# A minibinder against ATP synthase subunit delta

The binder covers a largely helical surface on ATP synthase subunit delta from Dellaglioa, where leucines and valines lie among polar and charged side chains. Every structure and binding outcome here comes from computation, and none is measured.

Target sequence, possibly a single domain: MKLDKATVANRYGEAIFEIAEEQGNIVAFSEELEELRQVFLANPQLSDVLVGAQLNLIEKQGLIKVLLKDASPIIANVIQMVFDYGRMGDMVGIIEEFERLCDVKEKVVHATVTTAIKLDDDQLEKLSAKFAERIGANKIVFNNIIDEKIIGGVVIEANNQIFDGSISSKINKVKRLLANQ

Starting binder, 68 residues: MSDIEKLKKLIDESPEISLELRMTVRVLIALYMIFAGKNPEKAEKFKRRIKELAEQYPEFAELYKKAQ

Each step changes the baseline, the best design so far. The binder's second helix makes most of the starting contacts.

## Step 1: R22K

Binder R22, in helix 2, only grazes target D70. Is R22K likely to gain or lose affinity?

Likely neither. Lysine makes no lasting contact, but it keeps the positive charge, and there is little contact to lose. The baseline stays.

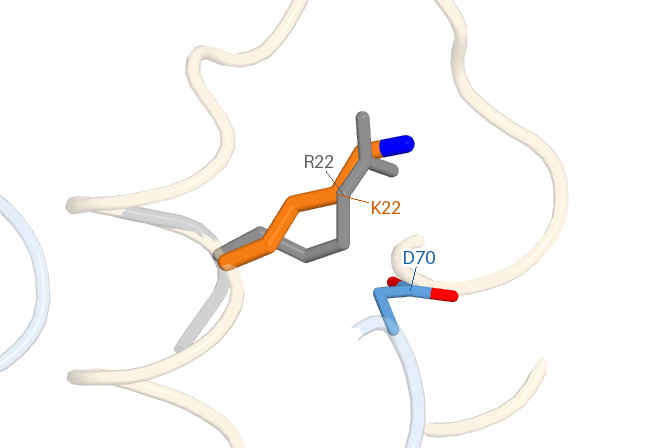
R22K near target D70, with the old side chain gray, the new one orange and the target blue. Here and below, any dashes link polar atoms that lie close in one sampled model; the text goes by what most predictions agree on, which may be fewer bonds.

## Step 2: L19N and L28Y

In helix 2, binder L19 rests on target E35 and D70, while binder L28 brushes target N43. Plainly, do L19N and L28Y help or harm?

They harm predicted binding and are dropped. The binder adopts a different pose, with N19 faintly touching target Q54 and L55, and Y28 against target V66. Either change could be responsible.

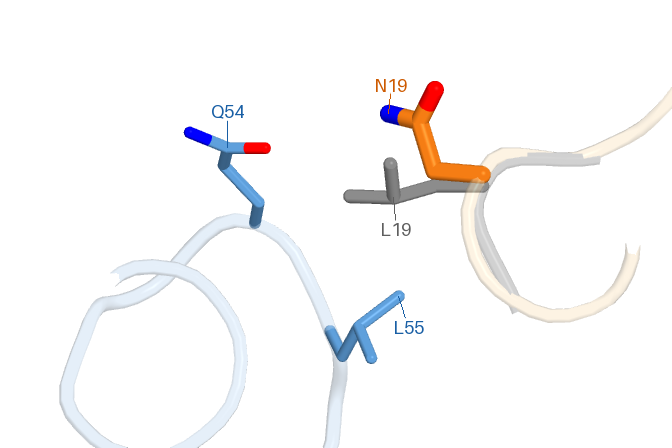
L19N near target Q54 and L55, with the old binder laid onto the new pose.

## Step 3: K66R

Binder K66, in helix 4, has no stable contact with the target. Is K66R predicted to bind more strongly?

No, it appears comparable and is not kept. Arginine preserves the charge and likewise stays off the interface.

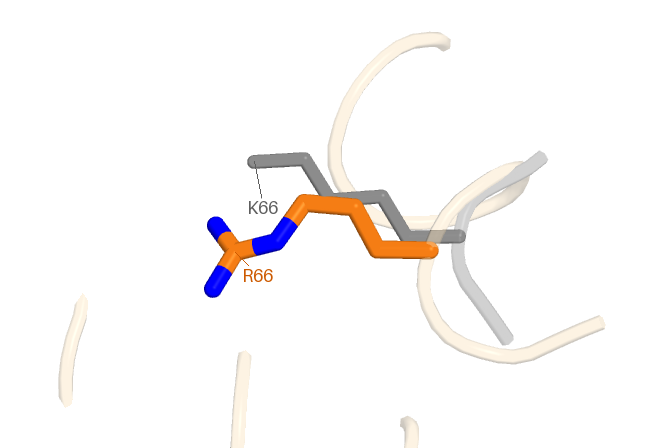
K66R, with no target residue close enough to draw.

## Step 4: E59D

Binder E59, also in helix 4, has no regular partner on the target. Can you tell how binding shifts, if at all, with E59D?

Predicted binding holds level, and the baseline stands. The shorter acid finds no partner either, which probably explains the tolerance.

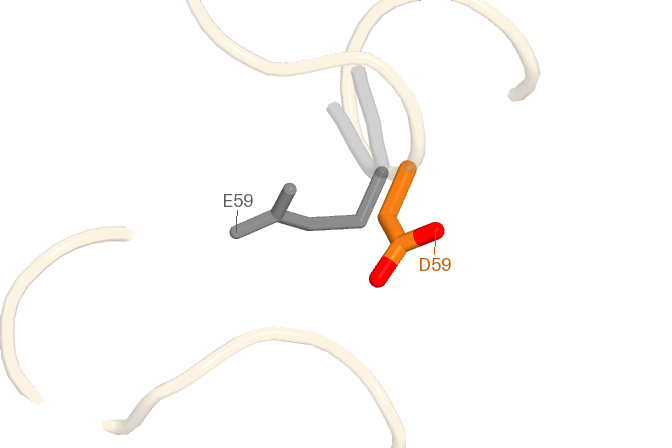
E59D, with no target residue within drawing range.

## Step 5: K38P

Binder K38, in helix 2, lies against target L55 and forms a salt bridge with target E59. True or false: K38P changes binding very little?

False; predicted binding deteriorates sharply, and the change is discarded. No reliable pose emerges, so the new contacts are unknown. Proline removes the charge and may also distort the helix.

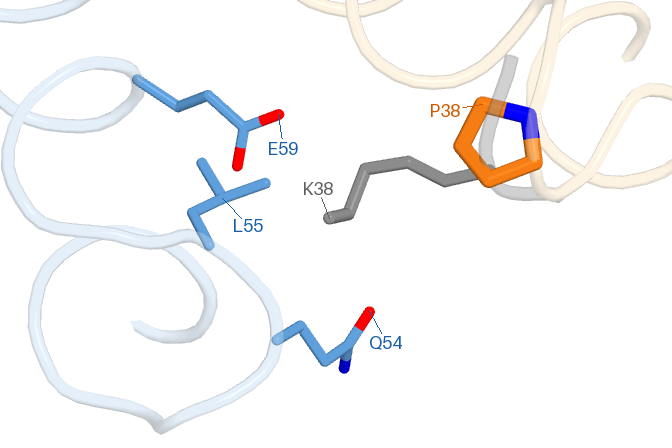
K38P with target Q54, L55 and E59.

## Step 6: K38G

K38G replaces the same lysine, with its contacts to target L55 and E59. Would you expect a gain or a loss of affinity?

A loss is predicted, though milder than with proline, so K38 stays. Glycine makes no sustained contact, suggesting that the lysine's reach and charge are useful.

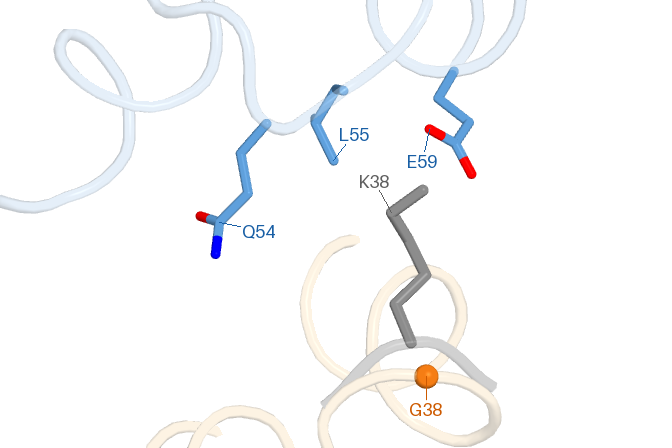
K38G with target Q54, L55 and E59.

## Step 7: E20Y

Binder E20, in helix 2, leans on target Q38. Does E20Y help or harm?

It helps predicted binding and enters the baseline. Y20 spreads over target Q38, V39 and A42, with a backbone hydrogen bond to target E35. Binder M23 adds target L36 and A71, although a few contacts elsewhere lapse. The ring probably covers this partly nonpolar patch better than a carboxylate can.

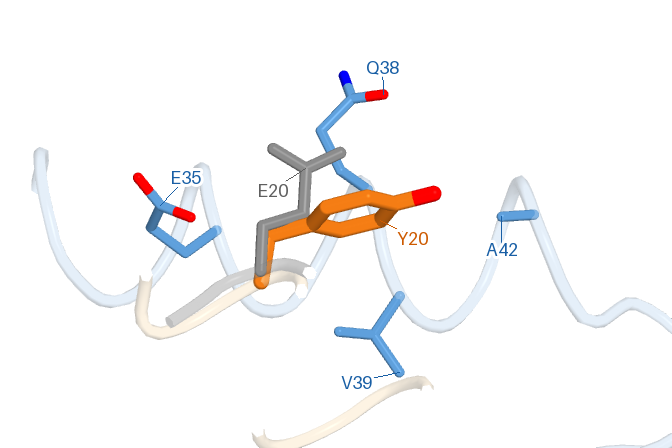
E20Y with target E35, Q38, V39 and A42.

## Step 8: R22M and K38I

Binder R22 now forms a salt bridge with target D70, as binder K38 does with target E59. Is the R22M and K38I variant predicted to bind more strongly?

No, it appears much weaker and is set aside. M22 rests on target D70, while I38 hardly reaches target L55 and E59. Losing both charge pairs is a plausible cause, but their shares cannot be separated.

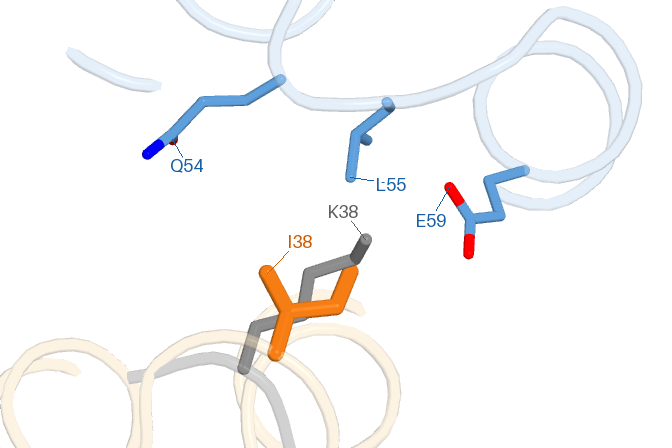
K38I with target Q54, L55 and E59.

## Step 9: L31F

Binder L31, in helix 2, sits against target L63. How does binding shift, if at all, with L31F?

The prediction stays about the same, so the baseline does too. F31 touches target Q45, L46, V49 and L63, but binder F35 loses target V49. The larger ring may partly be taking over its neighbour's job.

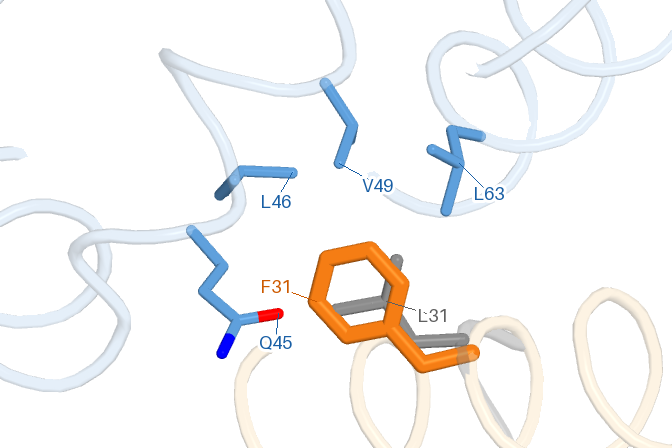
L31F among target Q45, L46, V49 and L63.

## Step 10: M23V and F46M

Binder M23, in helix 2, contacts target L36, V39 and A71. Binder F46, in helix 3, lies on target Q45. True or false: M23V with F46M makes little difference?

False; modelled binding deteriorates, and neither is kept. Of those partners, V23 retains only V39, and M46 scarcely meets Q45. Reduced packing at either site could explain the decline.

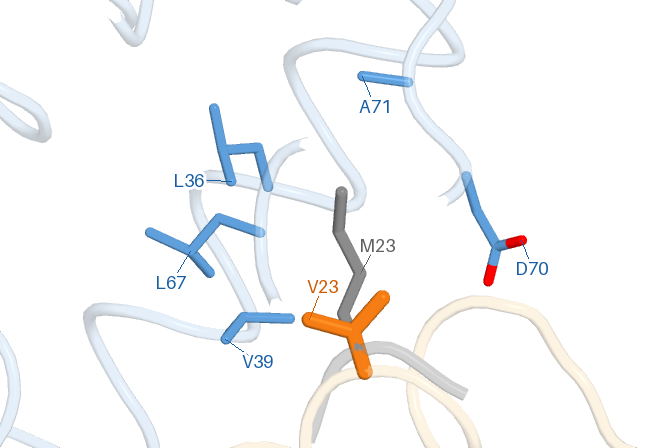
M23V with target L36, V39, L67, D70 and A71.

## Step 11: R22N and R26S

Binder R22 and R26, both in helix 2, form salt bridges with target D70. R26 also lies along target V66 and K69, despite sharing the lysine's charge. Are R22N and R26S likely to gain or lose affinity?

Likely to lose a great deal, so both arginines remain. N22 hydrogen-bonds to target D70, while S26 only skims target V66. Short, neutral side chains probably cannot replace the combined charge pairing and packing.

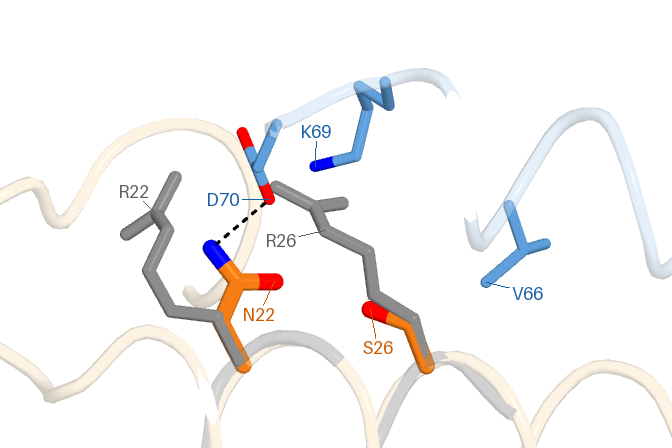
R26S and R22N with target V66, K69 and D70.

## Step 12: T24N and L31F

Binder T24, in helix 2, lightly touches target V39 and N43, and binder L31 contacts target L63. Do T24N and L31F together help or harm?

They help in the prediction, and both are carried forward. N24 hydrogen-bonds to target N43, while F31 again reaches target Q45, L46, V49 and L63. Since L31F alone was neutral on this same baseline, the amide pairing probably makes the difference, perhaps with the ring's support.

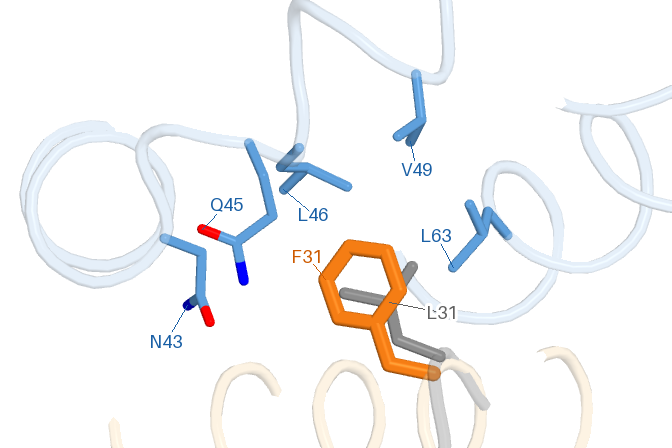
L31F with target N43, Q45, L46, V49 and L63.

## Step 13: R22I and L28I

Binder R22 pairs with target D70, and binder L28 just reaches target N43. Is the R22I and L28I variant predicted to bind more strongly?

No, it appears far weaker and is rejected. I22 meets target D70 without a compensating charge, I28 remains marginal, and binder D12 loses its salt bridge to target K69. Lost charge pairing may contribute, as may placing two beta-branched residues in a helix.

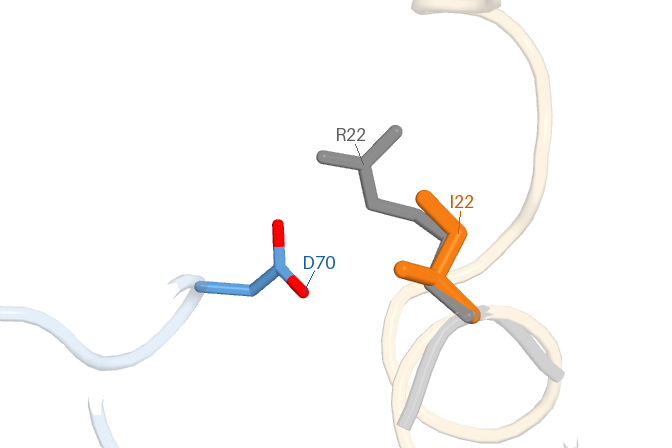
R22I beside target D70.

## Step 14: L19N

Binder L19 now contacts target E32, E35 and D70, with a backbone hydrogen bond to E35. Which way, if any, does L19N shift binding?

Predicted binding shifts upward, giving a new baseline. N19 only grazes target E35, and binder M23 gains target L67, while binder R22 loses its salt bridge and Y20 its backbone hydrogen bond. These contacts do not readily explain the gain, though a polar residue may suit the acidic surroundings. L28Y now looks the likelier culprit in step 2, although that baseline differed.

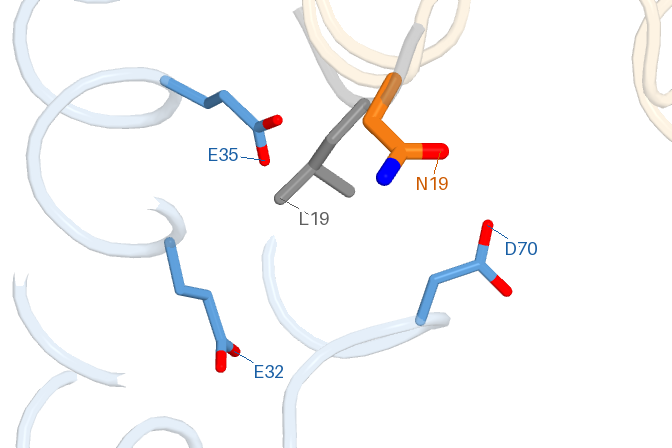
L19N near target E32, E35 and D70.

## Step 15: V27F

Binder V27, midway along helix 2, nestles against target N43 and L46. True or false: V27F leaves binding much as it is?

False; computed binding falls steeply, so valine stays. F27 reaches target V39, L46, V66 and L67, but binder R49 loses its hydrogen bonds to target N43 and the backbone of target A42. Binder M23 also loses target L36. The ring may be too bulky for its neighbours to seat properly.

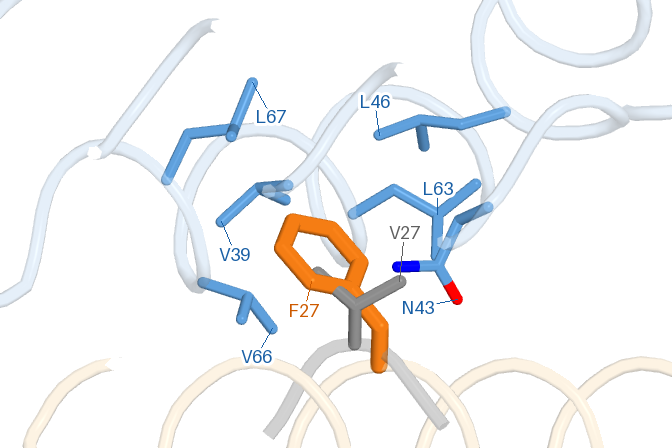
V27F among target V39, N43, L46, L63, V66 and L67.

## Step 16: Y20L and N24S

Binder Y20 covers target E35, Q38 and V39, and binder N24 hydrogen-bonds to target N43. Is affinity likely to rise or fall with Y20L and N24S?

It is predicted to fall heavily, and the baseline holds. L20 keeps only target Q38 and V39, S24 loses the hydrogen bond, and binder M23 parts from target L36 and L67. Both replacements probably offer too little reach, though neither is tested alone.

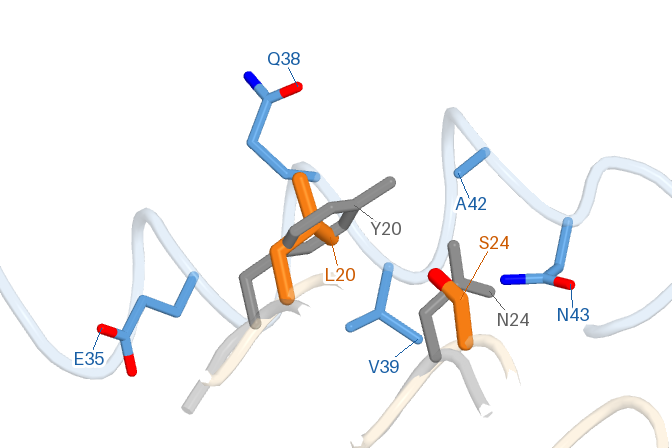
Y20L and N24S with target E35, Q38, V39, A42 and N43.

## What this target wants

The best design comes from step 14 and carries L19N, E20Y, T24N and L31F. Its modelled interface is confident, and it is predicted to bind far better than the start.

Final binder: MSDIEKLKKLIDESPEISNYLRMNVRVLIAFYMIFAGKNPEKAEKFKRRIKELAEQYPEFAELYKKAQ

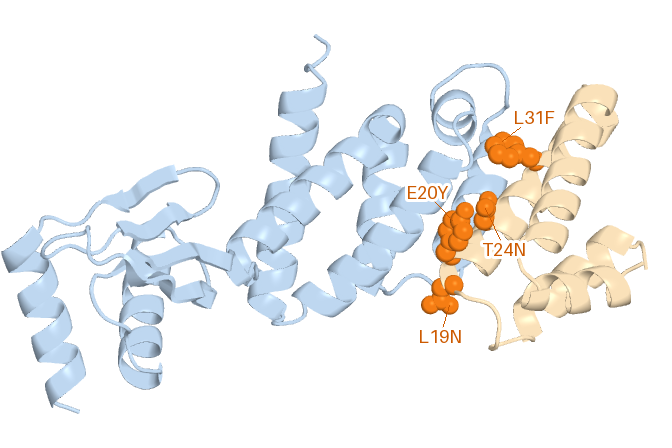
The final complex, with the target pale blue, the binder pale orange and the changed side chains as orange spheres.

The predictions favor a helix 2 with a closely fitted nonpolar core. On the binder, that means an aromatic ring at 20 over target Q38 and V39, a long flexible side chain such as methionine at 23, and a compact valine at 27. Binder position 31 accepts leucine or phenylalanine, while I34 and F35 cover target L55.

Around that core, they favor polar partners: binder N24 and R49 for target N43, binder R26 for target D70, binder K38 for target E59, and binder D12 for target K69. Asparagine is preferred to leucine at binder position 19. Keeping binder position 22 positive looks prudent, although its salt bridge is dispensable and its neutral replacements all come with other changes.

The predictions argue against extra bulk at binder position 27, against proline or glycine at 38, and against stripping away several charge pairs at once.